# Mutations in a minibinder against a Comamonas XRE family transcriptional regulator

The target was an XRE family transcriptional regulator from Comamonas.

Target sequence: MPKKSDSISKKAEEIQQKRYKFRAMQLQILINKYGSPKALAAAIGMSRSYVTSLLSRDIGECAARTIESTLDMRGFFGLPEVLPAHVLLMQSTYRDALEGLKGRELEQGFYRMRVQDLAKEYETVVQFGNAVGFNNGHYISLILGDYRPISELTRTRIELLPGRNEWFKPASVYADWETKKAA

Starting binder: KKMKREEKVKKLKKALEFFAKRGYPFGKTYLEIFENAMKKGDESLDTLENSLKLQLEIIQFLKE

Folding the sequences together gives this model.
């Protein structure tokens, strides 16, 4: 039987492919709403060729977030809600790391802090990497050292760990902080 | 056999509420797309239903 870590890798890739398929369907719905790729492109301030390229390639988080933000369509491409920066900075645990960041940099900073906290539960970065289906700890080390962004696929690998399915959702983390504060 | 339009609309509204509770809320433009699909008819509603079913699969698969 495959190792549990191999199963996590296959499952995470399957989830990511379903996300790409979902986003492709949602983009077509937008094109139909606006009437054409050209009309959608005008609505989001992009070229027609940009929109046409999204029809033939995987729609990642950056493109999805940009379209959602421009059209005020939170959740349309299946991205979780991003809490306002001031809410994230109200919690002292992450304040020093996140203060001054905005947009994607704030999002990535938050994800990095979550990876740092989870890494503390493992004796080594290699053990953490293995648990989420990597053959070694190299990619985790690059994320922790701020040399690489943490991808949606890697976040999915982590969220497939027992008890971690909302590890990167800001609203769930904030709610947990609020519950502890009320005690 | 096709589901009645009214039942399909009710089902889709429940799906959107379910996603919002799981941290996948929707903005007002998304609601406009839902309302437009209701006006355009069964094919548009089927397309929206199929995409939301896939989103549900993603969320539930992640929780496994």
């Amino acid at each position: 039987m495959p190792k549990k870590s191999d199963s996590i890798s296959k499952k995470a890739e399957e989830i990511q492919q379903k996300r790409y398929k979902f986003r492709a369907m949602q983009l077509q719905i937008l094109i139909n709403k606006y009437g054409s790729p050209k009309a959608l492109a005008a609505a989001i301030g992009m070229s027609r060729s940009y929109v046409t390229s999204l029809l033939s390639r995987d729609i990642g988080e950056c493109a999805a977030r940009t379209i959602e933000s421009t059209l005020d369509m939170r959740g349309f491409f299946g991205l979780p809600e991003v809490l306002p920066a001031h809410v994230l900075l109200m919690q002292s645990t992450y304040r020093d790391a996140l203060e001054g960041l905005k947009g994607r940099e704030l999002e990535q900073g938050f994800y990095r802090m979550r990876v740092q906290d989870l890494a503390k539960e493992y004796e080594t970065v290699v053990q953490f990497g293995n648990a989420v289906g990597f053959n070694n700890g190299h990619y985790i080390s690059l994320i922790l050292g701020d040399y690489r962004p943490i991808s949606e696929l890697t976040r999915t690998r982590i969220e497939l760990l027992p008890g971690r399915n909302e590890w990167f959702k800001p609203a769930s983390v904030y709610a947990d902080w609020e519950t502890k504060k009320a005690a | 056999k096709k589901m009645k339009r009214e039942e399909k609309v009710k089902k889709l509204k429940k799906a959107l509420e379910f996603f919002a509770k799981r941290g996948y809320p929707f903005g007002k433009t998304y609601l406009e797309i839902f309302e437009n699909a209701m006006k355009k008819g069964d094919e548009s509603l089927d397309t929206l239903e199929n995409s939301l079913k896939l989103q549900l699969e993603i969320i539930q698969f992640l929780k496994e």

All structures and outcomes were computed rather than measured, with each mutation judged by comparing predicted interfaces.

## F61L

F61L, in binder helix 3, strengthened predicted binding and became the baseline. Leucine kept the phenylalanine's contacts with target K11, I15 and K18, reached E14 and added a backbone hydrogen bond to K11, although binder L62 lost contact with target L160. The smaller side chain may have fitted this target helix more easily.

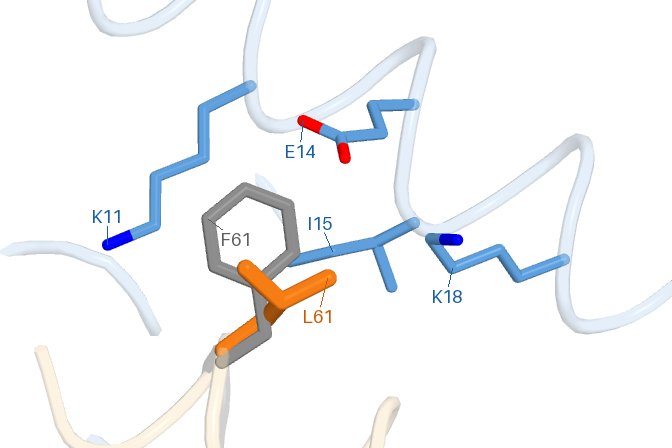
F61L is shown with the old side chain in gray, the new one in orange and target K11, E14, I15 and K18 in blue. Throughout, dashed lines are the polar contacts of just the one model drawn; only those that persist from model to model count as bonds in the text.

## S51T

The helix 3 variant S51T was predicted to bind more weakly and was dropped. Serine had rested against target F22 and M25 and hydrogen-bonded to Q26. Threonine touched the same residues without that bond, perhaps because its extra methyl group turned the hydroxyl away. Binder K40 also lost its hydrogen bond to the target N32 backbone.

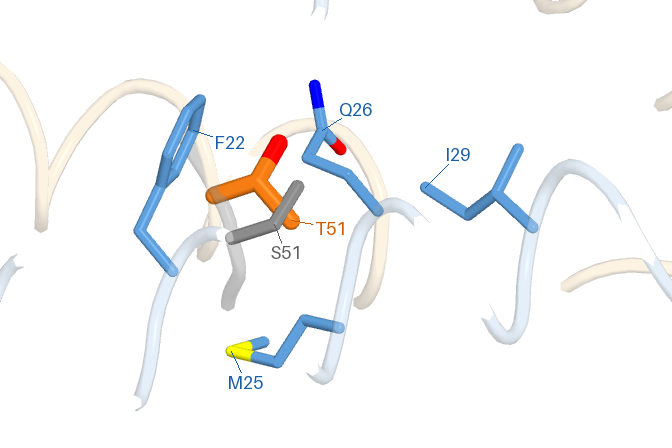
S51T is shown beside target F22, M25, Q26 and I29.

## S51Q

With S51Q, predicted binding was much weaker, so serine stayed. Glutamine preserved the hydrogen bond to target Q26 but left M25, while binder I33 lost target I29 and K33, and binder K40 lost target N32. The longer side chain probably disturbed the seating of neighboring helix 2.

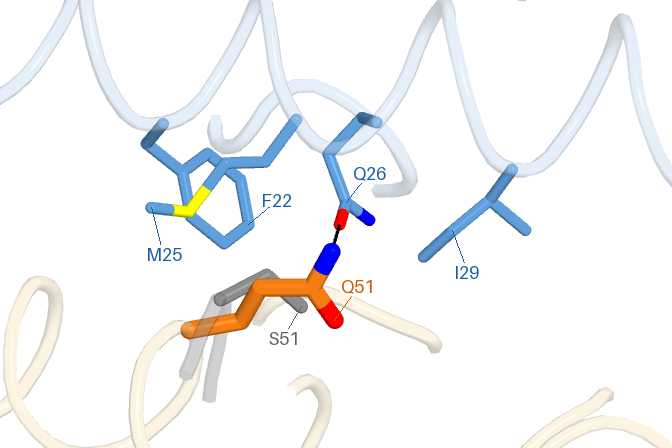
Target F22, M25, Q26 and I29 are drawn around S51Q.

## L61Q

L61Q left predicted affinity about the same, and leucine was retained. Glutamine kept the backbone bond to target K11 and the packing against I15 and K18, exchanging packing against K11 and E14 for a hydrogen bond to K18. That polar contact may have offset the loss.

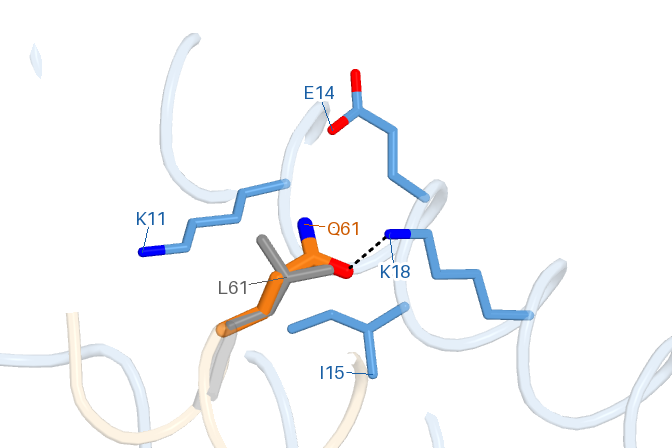
L61Q appears with target K11, E14, I15 and K18.

## L61Y

L61Y was expected to reduce affinity and was not kept. Tyrosine, like glutamine, no longer packed against target K11 or E14, but it formed no compensating bond to K18. Together with the phenylalanine result, this suggested that the site suited flexible side chains better than aromatic rings.

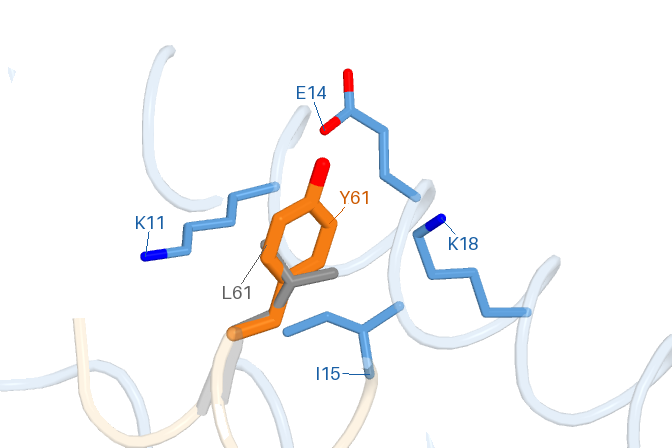
L61Y is shown against target K11, E14, I15 and K18.

## E64S

At the binder's C-terminus, E64S made no appreciable difference to predicted binding and was not adopted. A salt bridge to target K11 became a hydrogen bond, so a negative charge seemed unnecessary at this end of the chain.

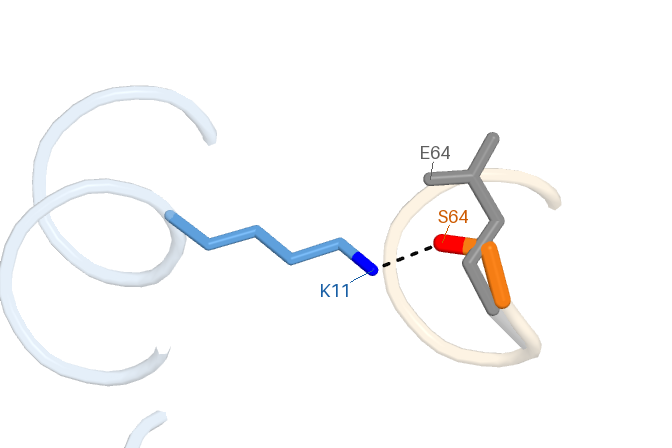
E64S is drawn next to target K11.

## F19L

Predicted affinity was essentially unchanged by F19L in helix 1, and the baseline stood. Neither side chain consistently touched the target. Elsewhere, binder Y24 gained contact with target G78 and P80, while binder I33 lost target I29.

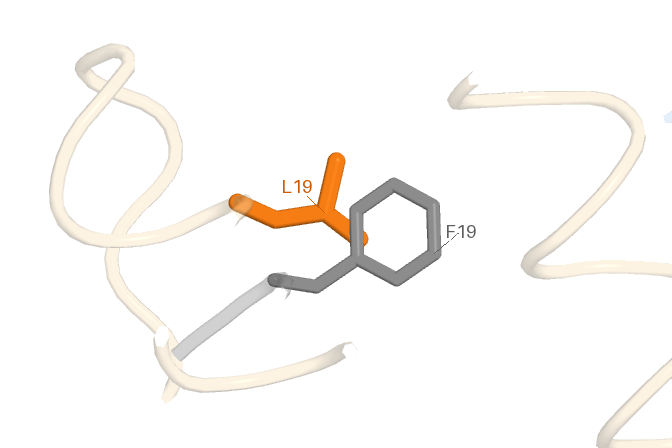
F19L is shown with no target residue close enough to draw.

## T29Y

The helix 2 variant T29Y was predicted to bind more tightly and became the baseline. Threonine had touched only target M73. Tyrosine also lay against R74 and hydrogen-bonded to its backbone, and binder P25 gained contact with target G75. The larger side chain plausibly offered this target loop both a packing surface and a polar partner within reach.

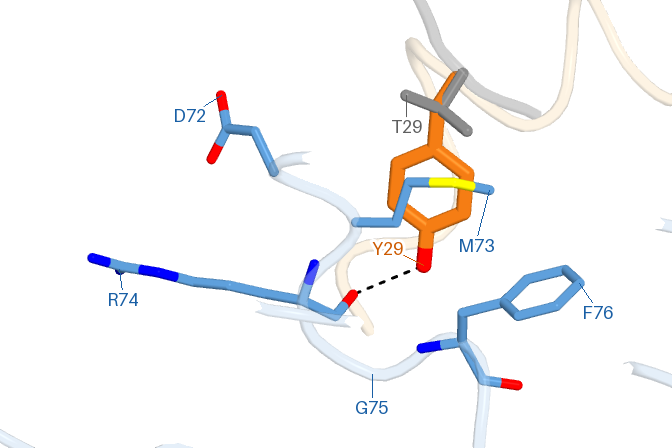
T29Y appears beside target D72, M73, R74, G75 and F76.

## I58M

I58M, in helix 3, weakened predicted binding and was discarded. Methionine retained the isoleucine's contacts with target K18 and R19 and added I15 and F22, so the contacts did not explain the outcome. Ordering a more flexible side chain may have carried a cost.

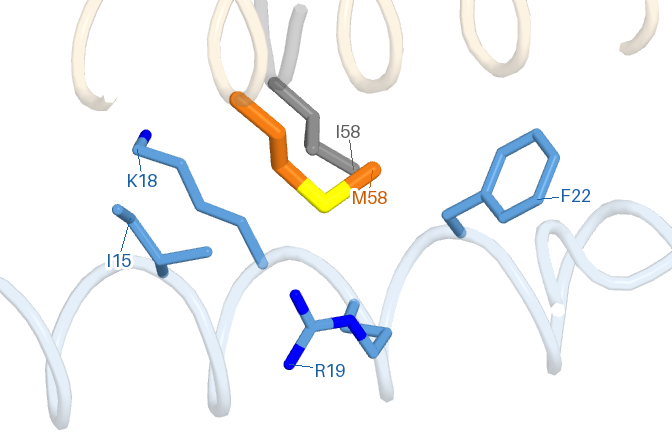
I58M is shown among target I15, K18, R19 and F22.

## E49L

E49L, also in helix 3, was expected to enhance affinity and was carried forward. Neither residue made a persistent target contact. Binder Y24 gained target L79 and binder P25 lost target G75, which did not clearly account for the gain; the effect may have been indirect.

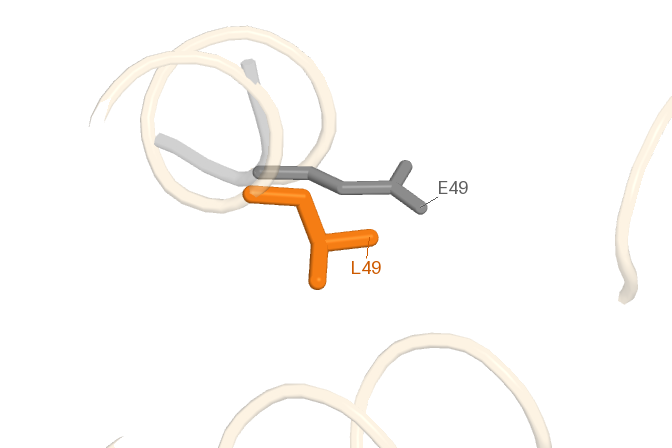
E49L is shown without target residues, none being near enough.

## F26Q

Predicted binding was weaker with F26Q in helix 2, and phenylalanine stayed. Its ring had only grazed target G75 and F76, whereas glutamine made no lasting contact, and binder P25 lost target R74. The ring may have helped position the start of helix 2 against the target loop.

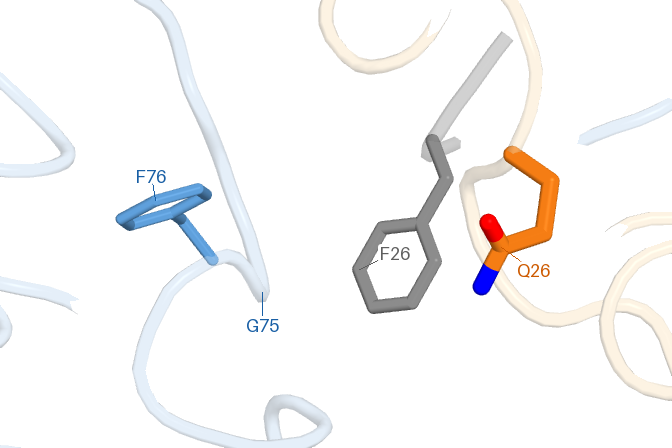
F26Q is drawn with target G75 and F76.

## S51A

S51A lowered predicted affinity and was rejected. Alanine still packed against target F22 and M25 but had no hydroxyl to bond with Q26, and binder P25 lost target R74. Taken with threonine and glutamine, this implied that the position needed both small size and a hydrogen bond.

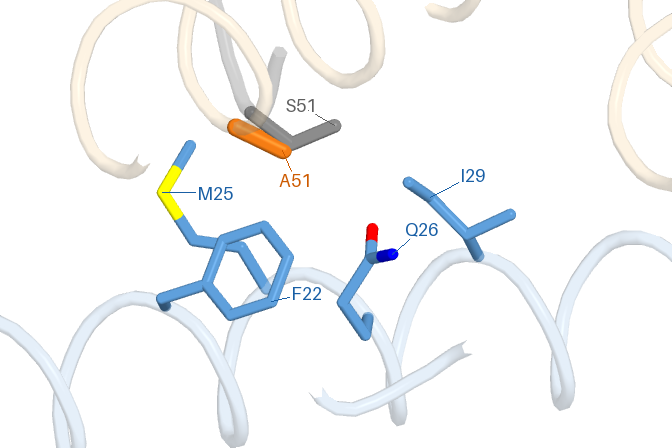
S51A appears with target F22, M25, Q26 and I29.

## K28M

The K28M variant, altered in helix 2, was predicted to bind more weakly and was set aside. Lysine had formed a salt bridge with target D72, while methionine, similar in length but uncharged, found no stable partner. Loss of the charge pair was the likely cause.

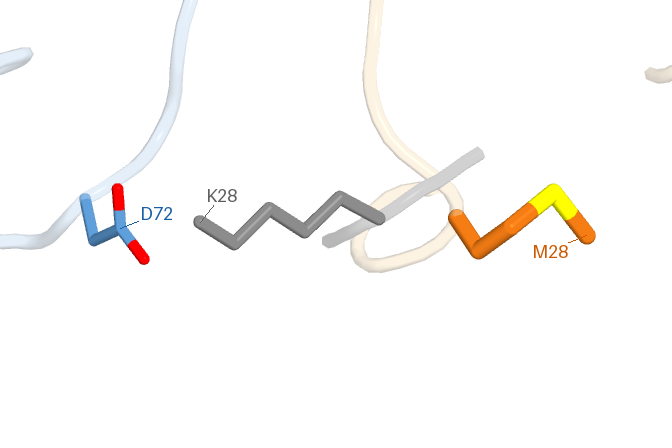
K28M is shown near target D72.

## I33W

I33W, in helix 2, was expected to reduce affinity sharply, so isoleucine remained. Tryptophan kept the contacts with target I29 and F76 and added K33 and M73. However, binder Y29 lost the packing and backbone hydrogen bond that it made with target F76 in this baseline. The bulky indole probably crowded the patch shared by the two binder residues.

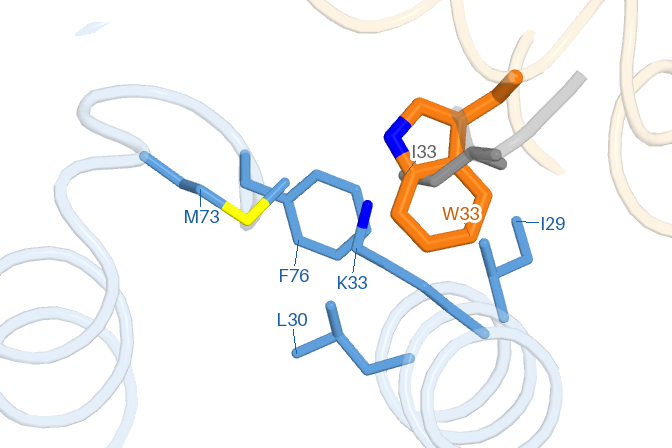
Target I29, L30, K33, M73 and F76 are drawn around I33W.

## E32W

Weaker predicted binding followed E32W in helix 2, and the mutation was not kept. The glutamate's salt bridge with target K33 gave way to packing against K33, Y34 and M73. The broader surface apparently did not make up for the lost electrostatic pairing.

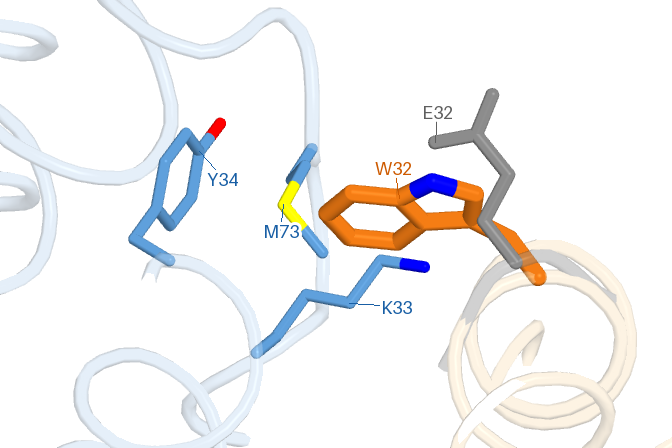
E32W is shown beside target K33, Y34 and M73.

## K40Q

K40Q, in helix 2, was predicted to bind about as tightly as the baseline, which was retained. Glutamine preserved the lysine's hydrogen bond to the target N32 backbone and also packed against that residue, while binder Y24 lost target L79. The positive charge appeared dispensable.

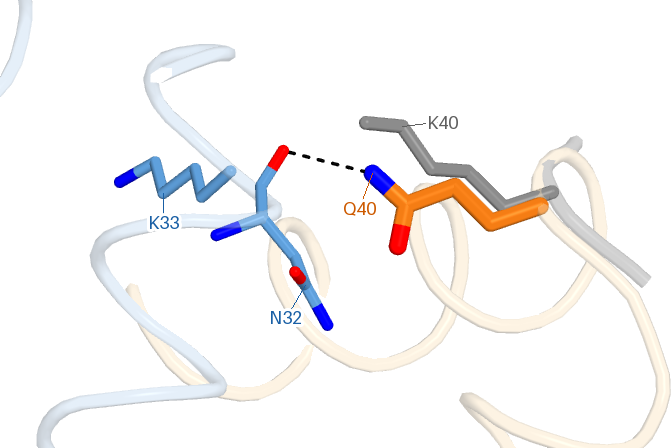
K40Q appears with target N32 and K33.

## K40Y

With K40Y, predicted binding was weaker, and lysine stayed. Tyrosine lost the bond to the target N32 backbone and made no consistent contact in its place. Binder Y24 again lost target L79, but because that had been tolerated with glutamine, the missing hydrogen bond was the likelier explanation.

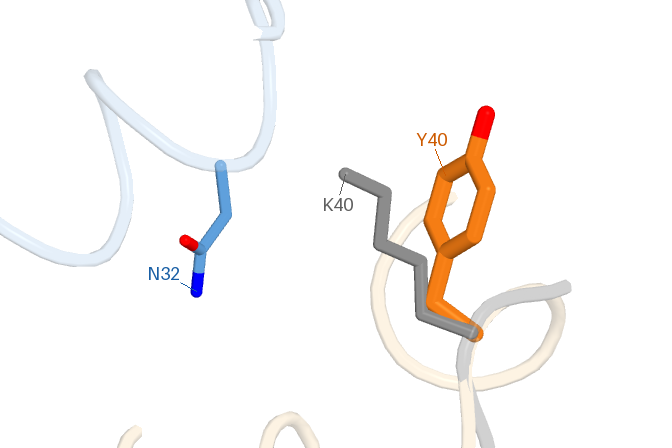
K40Y is drawn next to target N32.

## K1S

K1S, at the binder's N-terminus, had little effect on predicted affinity and was not adopted. Neither lysine nor serine engaged the target, consistent with a position outside the interface.

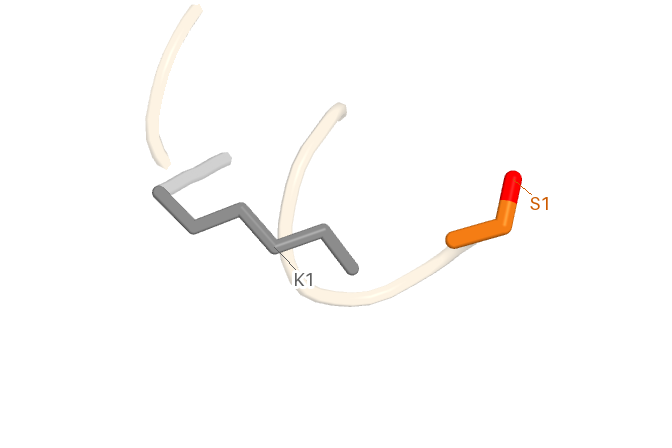
K1S is shown with the old binder superimposed on the new pose and no target residue close enough to draw.

## The design with F61L, T29Y and E49L

The best design combined F61L, T29Y and E49L. Its predicted binding was much stronger than that of the starting binder, and its interface was modelled with confidence.

Final binder: KKMKREEKVKKLKKALEFFAKRGYPFGKYYLEIFENAMKKGDESLDTLLNSLKLQLEIIQLLKE

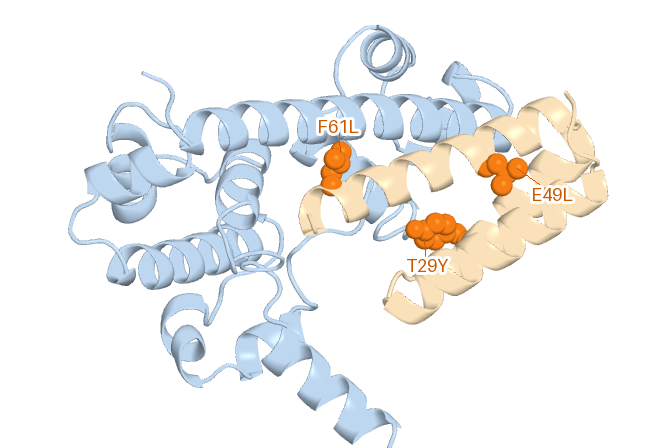
The whole complex is shown with the target in pale blue, the binder in pale orange and the side chains changed by F61L, T29Y and E49L as orange spheres.

## What the predictions favored

Binder helices 2 and 3 carried most of the interface. On helix 2, the predictions favored tyrosine at position 29 to pack against the target loop at M73, R74 and F76 and bond to its backbone, with compact, hydrophobic I33 beside it. Binder Y30 linked target Q26 and F76, and binder F26 was worth keeping despite its light contact. Around these, the preferred residues were a positive one at 28 for target D72, a negative one at 32 for target K33, and a flexible hydrogen-bond donor at 40 for the target N32 backbone.

On helix 3, the predictions favored serine at 51 for target Q26, isoleucine over methionine at 58, and leucine or glutamine at 61. Binder L54 packed against target K18, K21 and F22, and binder E57 paired with target K18, though neither was varied. Leucine was preferred to glutamate at 49 without a clear structural reason.

The changes to avoid, according to the predictions, were aromatic rings at binder positions 40 and 61, hydrophobic replacements for the salt bridges at 28 and 32, loss of the hydrogen bond at 51 and, above all, much larger side chains at 33 and 51. Touching more of the target did not reliably strengthen predicted binding, particularly when an existing polar contact was lost in exchange.